Reshaping a nanobody against a WGR domain-containing protein

The target, a WGR domain-containing protein from Asticcacaulis: MLTSPPLFTGEVDASLAKQTEGARMWYRVMLKGENFVMKLSGKQTVHGFYTTRYVEATSEDDAEMKAVELIREDNYLRERVRNPKSDPPMIYLEEIEVLSSHSGEAGSGYSFYSDDD

The starting nanobody: QVQLVESGGGLVQAGGSLRLSCAASGRTSSIKSYGWFRQAPGKEREFVAAIYGRGGKTYYADSVKGRFTISRDNAKNTVYLQMNSLKPEDTAVYYCAANDYLKFWIGSEGDYAYWGQGTQVTVSS

Co-folded model of the target and the binder:
Amino acid sequence: MLTSPPLFTGEVDASLAKQTEGARMWYRVMLKGENFVMKLSGKQTVHGFYTTRYVEATSEDDAEMKAVELIREDNYLRERVRNPKSDPPMIYLEEIEVLSSHSGEAGSGYSFYSDDD
Amino acid sequence: QVQLVESGGGLVQAGGSLRLSCAASGRTSSIKSYGWFRQAPGKEREFVAAIYGRGGKTYYADSVKGRFTISRDNAKNTVYLQMNSLKPEDTAVYYCAANDYLKFWIGSEGDYAYWGQGTQVTVSS
């Protein structure tokens, strides 16, 4: 049975929060891709995207890293990205949230957009 | 912004070891990744190693895998390249590089926004 710590343990709670910085937790990580030159449906144009991944990690830095690795390993993108070496596609952390529970998959898919056109 | 200063280069005999350091200053809390590159005379600058995140996922060029180790000390804002079993082919100017965002690729010069001035490593036979 889980119980919330009482308010009177706030000092201990702050100490425990620092100790749990290395604890394994679920994170929702929303990433933004920019400057992805992609050949889609026979056309090669510049795209951005938003994507959300759910990862189990020991910190926000660890979670961001794991989410980005899922994107890097995604064969859909690897097969379609056409950027020259001098003009690489970029990934930014847009949102990150520690979750109290997670019952879904790790996430997949992308919400693509192109610069006006 | 971010400034990078390499140190630890020098002359070493083949089979020897060197440890390079790269001290970062400025807005270092924003740094997401570090890389080491090298350039031999008459050649293009090539990727050596990269380290990403506080937990330190690492990547290596095939030519150095098993001999070189990249690591970081977050408290000192410093990244290291431990180079073992050095060969004359490792002779080059070594550059530290950094980025304050993550990229889809890791091993390209264009993947890094900040660069040091380099440190010379010479491996004699």

The site combines a helical face carrying D61, E64, M65, V68, E69 and R72, a strand running through M90, I91 and Y92, and a loop from about V81 to P89. The nanobody's CDR3 reaches between them, with F104 among the target's F36, I71, R72, L77, R78, V81, P89 and I91. CDR1 and CDR2 meet the helical face. Numbering is sequential along each chain and follows no antibody scheme.

Every structure and binding outcome here comes from computation, not experiment. Each variant is compared with the working design, the best one so far, and mutations always refer to the nanobody.

Swapped into the starting design, D111→E is predicted to impair binding. D111, in CDR3, only grazes the target's P88, and glutamate keeps its charge while adding one carbon. The variant has no reliable modelled placement, and so faint a contact does not explain why. D111 stays.

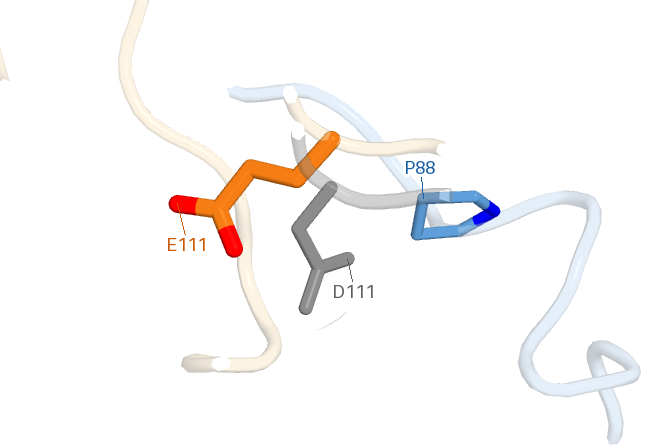
D111→E near the target's P88, with the old side chain gray, the new one orange and target residues blue. These views use one predicted model apiece and draw its polar contacts as dashes; the text follows the consensus of the predictions, so the two can differ.

The L102→W variant is predicted to bind more avidly than the working design. This CDR3 leucine rests against the target's E64 and V68 and makes a backbone hydrogen bond with I91. Tryptophan keeps these contacts, extends over M65 and I91, and hydrogen bonds to E64. The pose shifts too: the nanobody's R54 gains a salt bridge to D61, while its Y52 leaves M65. The gain may come from the new contacts or from this repositioning. W102 is carried forward.

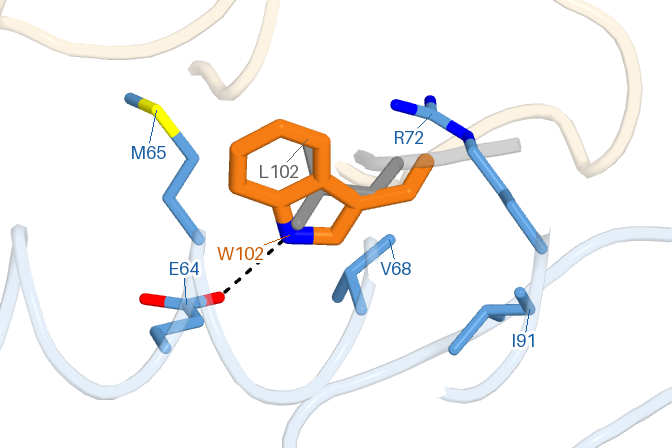
L102→W with the target's E64, M65, V68, R72 and I91.

Computationally, the binder carrying G110→S binds comparably to the working design. Glycine and serine both merely skim the target's loop around K85 and S86. The nanobody's K57 loses its salt bridge to E69, with no evident net cost. G110 is kept.

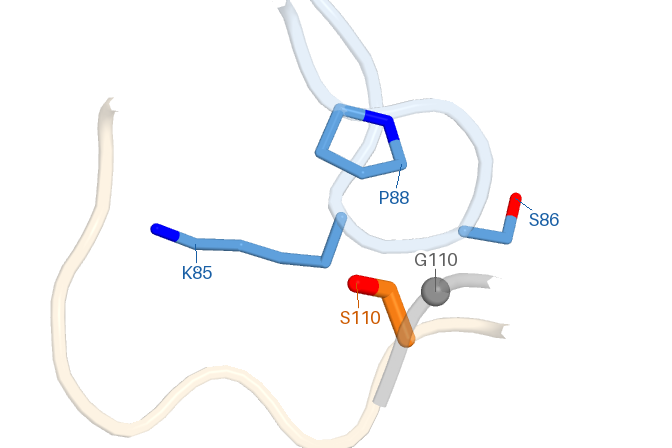
G110→S with the target's K85, S86 and P88.

Against the working design, the variant combining R54→A, Y101→W and F104→G loses on predicted affinity. It removes R54's salt bridge to the target's D61, enlarges the ring lying over M90 and Y92, and strips the side chain from the pocket around F36. No dependable pose emerges. An emptied pocket is a plausible cause, but the three effects cannot be separated, and none of the mutations is kept.

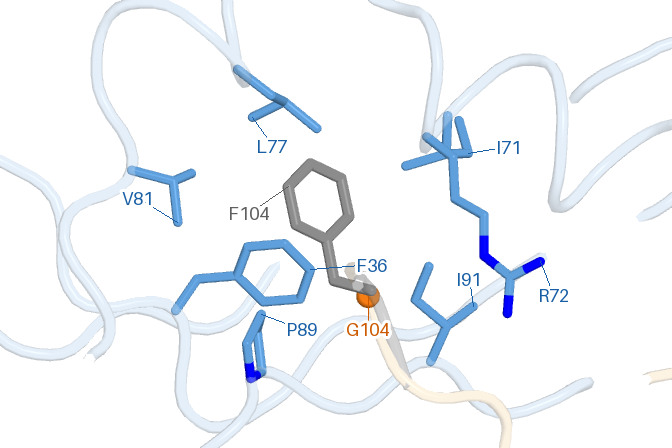
F104→G with the target's F36, I71, R72, L77, V81, P89 and I91.

Given F104→I alone, the binder is expected to bind no differently. Isoleucine still touches the target's F36, R72, L77 and P89, though it gives up I71, V81, I91 and the hydrogen bonds to R72 and P89. The pocket seems to accept a nonpolar side chain without a ring. F104 stays.

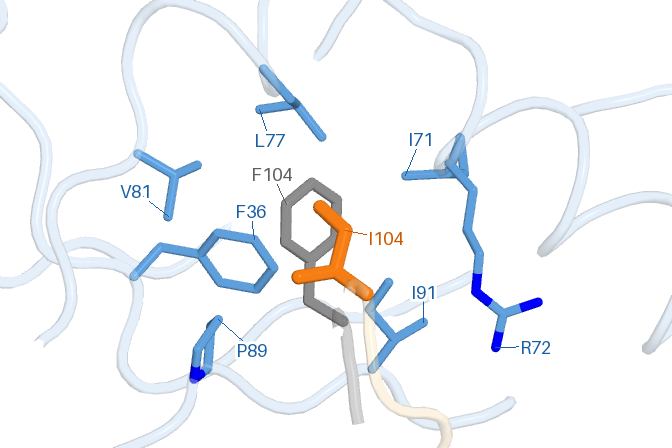
F104→I with the target's F36, I71, R72, L77, V81, P89 and I91.

Introduced together, K32→Y, F104→M and W105→F severely impair predicted binding. Tyrosine cannot reproduce the salt bridge from CDR1's K32 to the target's E64. Methionine puts a flexible chain in the pocket, and phenylalanine shrinks the ring that spans the loop from V81 to P89. With no trustworthy pose and three changes at once, the cause remains open. The working design is unchanged.

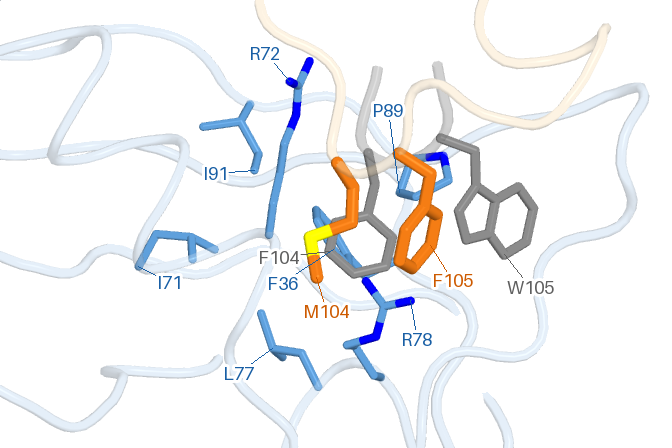
F104→M and W105→F with the target's F36, I71, R72, L77, R78, P89 and I91.

The variant with D100→R, W102→G and K103→A is predicted to bind about as well as the working design. Position 100 goes from brushing the target's Y92 to having no consistent contact. Glycine loses all of tryptophan's side-chain interactions, yet the backbone bonds from 102 to I91 and from 103 to R72 survive. In CDR2, R54 loses its salt bridge, but Y52 returns to M65, and K57 and Y59 engage E69. These contacts may compensate, suggesting that this stretch of CDR3 works largely through its backbone. The mutations are not adopted.

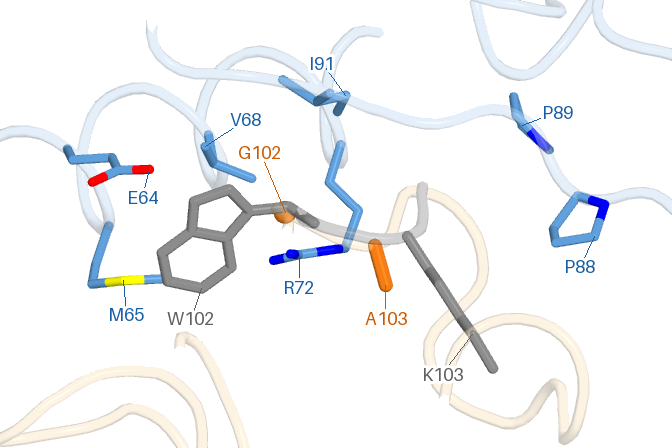
W102→G and K103→A with the target's E64, M65, V68, R72, P88, P89 and I91.

In the computed comparison, F104→T fares far worse than the working design. Phenylalanine fills the pocket lined by the target's F36, I71, L77 and V81, whereas the threonine variant finds no credible pose. Threonine is branched like the tolerated isoleucine, but smaller and polar, so it probably fills too little space and brings a hydroxyl into greasy surroundings. F104 is retained.

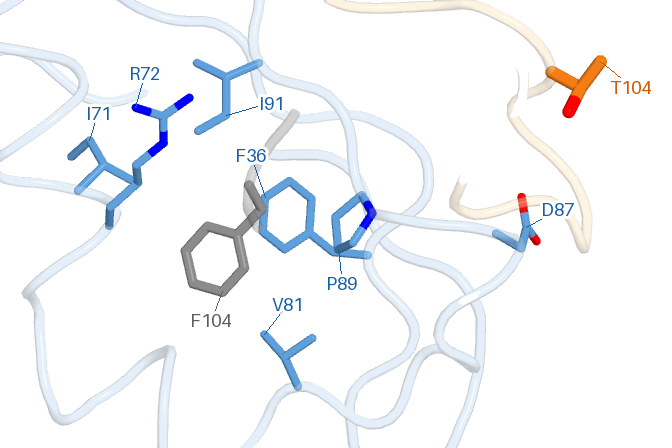
F104→T, laid onto the earlier design's pose, with the target's F36, I71, R72, V81, D87, P89 and I91.

Against the working design, D100→E wins on predicted affinity. Aspartate only brushes the target's Y92, and glutamate holds no steady contact. The new interactions appear in CDR2: Y52 leans on the target's R72, K57 forms a salt bridge with E73, and Y59 hydrogen bonds to E69. The longer side chain may alter how the nanobody sits, though its own contacts cannot show this. E100 joins the working design.

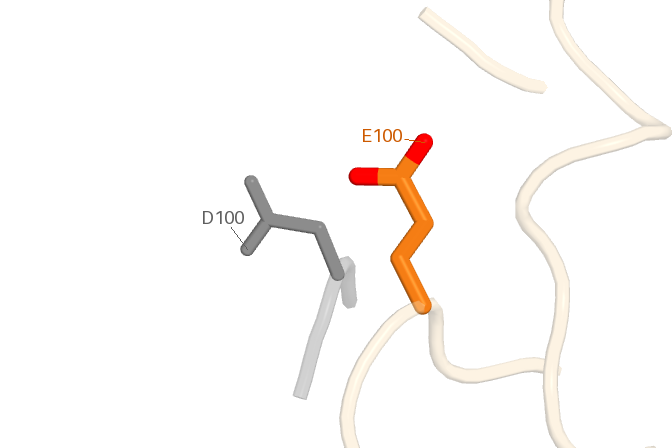
D100→E, with no target residue close enough to be drawn.

If the binder is given K57→L, Y101→L and F104→D, it is expected to bind far worse. The mutations remove K57's salt bridge to the target's E73, take the aromatic ring off M90 and Y92, and put a charge at the pocket position. The variant cannot be placed with confidence. Burying a carboxylate is costly, which would fit the threonine result, but the other mutations may contribute. All three are discarded.

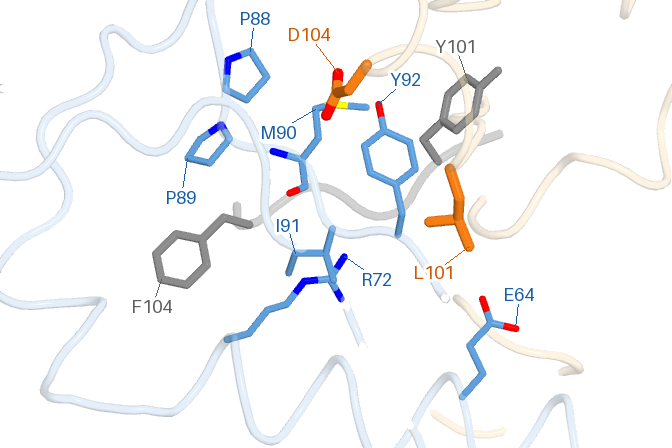
F104→D and Y101→L, laid onto the earlier design's pose, with the target's E64, R72, P88, P89, M90, I91 and Y92.

Swapped in together, K103→M, W105→F and G110→S boost predicted binding. Lysine's contacts with the target's P88 and M90 disappear, and methionine only grazes R72. F105 keeps V81 and P89 but covers less of the loop than tryptophan. S110 now hydrogen bonds to the backbone of K85 and rests against S86 and P88, and the nanobody's S108 also bonds to K85. Elsewhere, Y59 bonds to R72 and F104 reaches I91, while the K57 salt bridge and F104's backbone bond to P89 are lost.

Serine alone made no difference earlier, so perhaps the smaller ring lets it approach the loop. No single mutation can take the credit, and all three are carried forward.

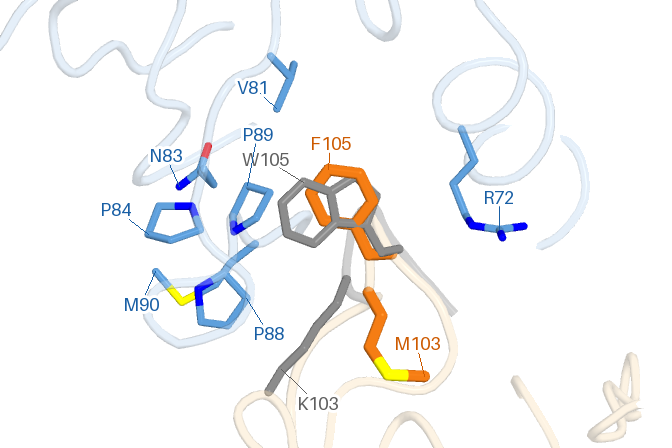
W105→F and K103→M with the target's R72, V81, N83, P84, P88, P89 and M90.

The F104→M variant is predicted to bind about as well as this working design. Methionine keeps the target's F36, R72, L77, R78, P89 and I91, losing V81 and the hydrogen bond to R72. A sizeable nonpolar chain again seems sufficient. Since M104 and F105 coexist here, suspicion for the earlier large loss falls on K32→Y, although the surrounding sequence differs. F104 stays.

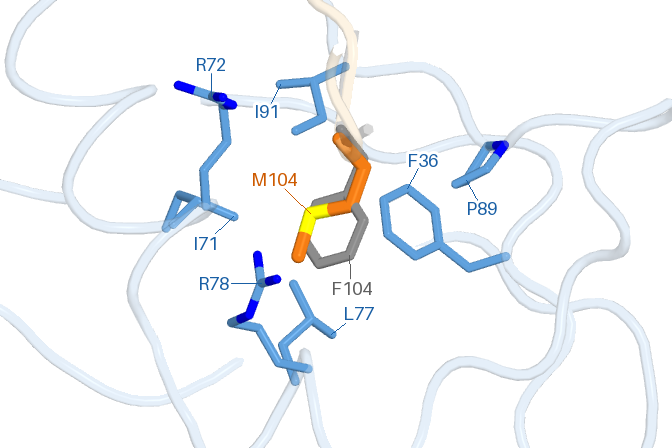
F104→M with the target's F36, I71, R72, L77, R78, P89 and I91.

Computationally, the reversion E100→D compares unfavorably with the working design. Both residues only skim the target's Y92, and the variant even gains a salt bridge from its K57 to E69. The contacts do not explain the loss, but glutamate has now outperformed aspartate in two backgrounds, and it stays.

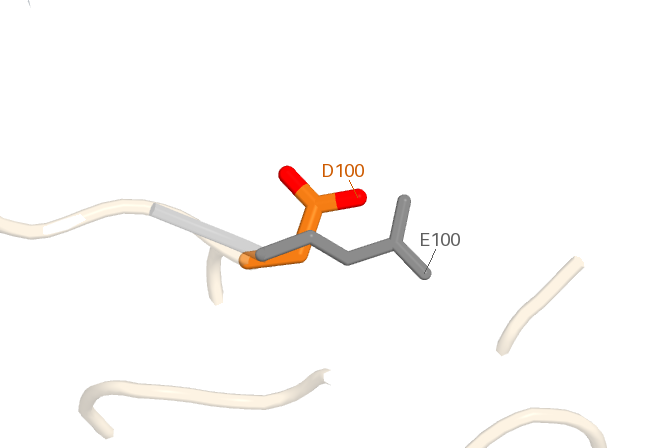
E100→D, with no target residue near enough to be shown.

Against the working design, F104→W ties on predicted affinity. The larger ring keeps most pocket contacts, reaching the target's I71 while losing I91 and the hydrogen bond to R72. The pose shifts: the nanobody's F105 trades V81 for N83 and K85, Y52 leaves R72, and K57 pairs with E69. Extra bulk appears to be accommodated without benefit, so F104 remains.

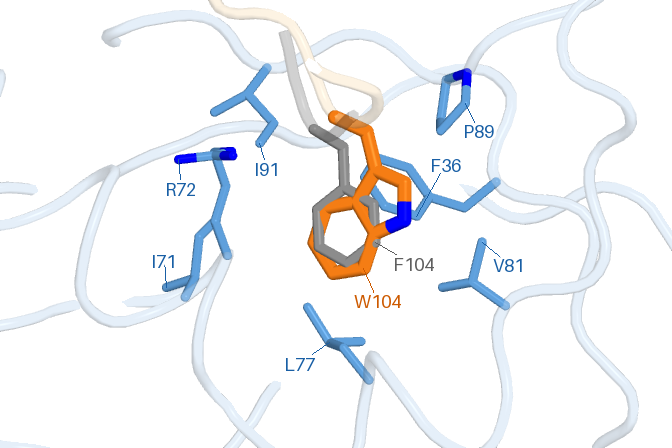
F104→W with the target's F36, I71, R72, L77, V81, P89 and I91.

Given W102→A, the binder is predicted to bind better. Alanine gives up the target's E64 and M65 but still touches V68 and I91 and keeps the backbone bond to I91. The nanobody's Y52 leaves R72 to lie against E64 and M65, hydrogen bonding to E64. Tryptophan beat leucine earlier, so smaller is not simply better. This patch can apparently be served either by W102 or by Y52 when it has room. A102 is adopted.

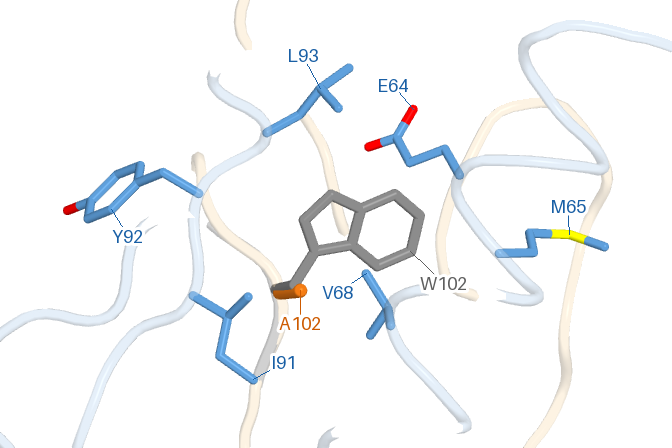
W102→A with the target's E64, M65, V68, I91, Y92 and L93.

This is the best design overall, with a confidently modelled interface and far better predicted binding than the start. It carries D100→E, L102→A, K103→M, W105→F and G110→S.

Its sequence: QVQLVESGGGLVQAGGSLRLSCAASGRTSSIKSYGWFRQAPGKEREFVAAIYGRGGKTYYADSVKGRFTISRDNAKNTVYLQMNSLKPEDTAVYYCAANEYAMFFIGSESDYAYWGQGTQVTVSS

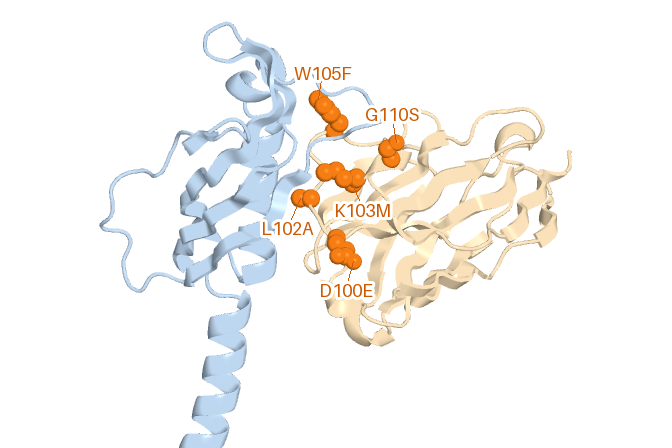
The whole final complex, with the target pale blue, the nanobody pale orange and side chains that differ from the start as orange spheres.

The predictions favor a substantial hydrophobic side chain at nanobody position 104, in the target's pocket around F36, L77 and P89. Phenylalanine serves, and isoleucine, methionine and tryptophan each match it. Avoid small polar residues like threonine, and probably glycine and aspartate, which appear only in combinations.

At 102, the constant feature is the backbone bond to the target's I91. The best design pairs alanine there with Y52 covering E64 and M65, while Y59 hydrogen bonds to E69 and R72. Keeping K32's positive charge opposite E64 and Y101's ring over M90 and Y92 is prudent, though neither is tested alone. Along the target's loop, the predictions favor M103, F105 and S110 as a set. They also prefer glutamate to aspartate at 100 and the reverse at 111, for reasons the contacts do not reveal.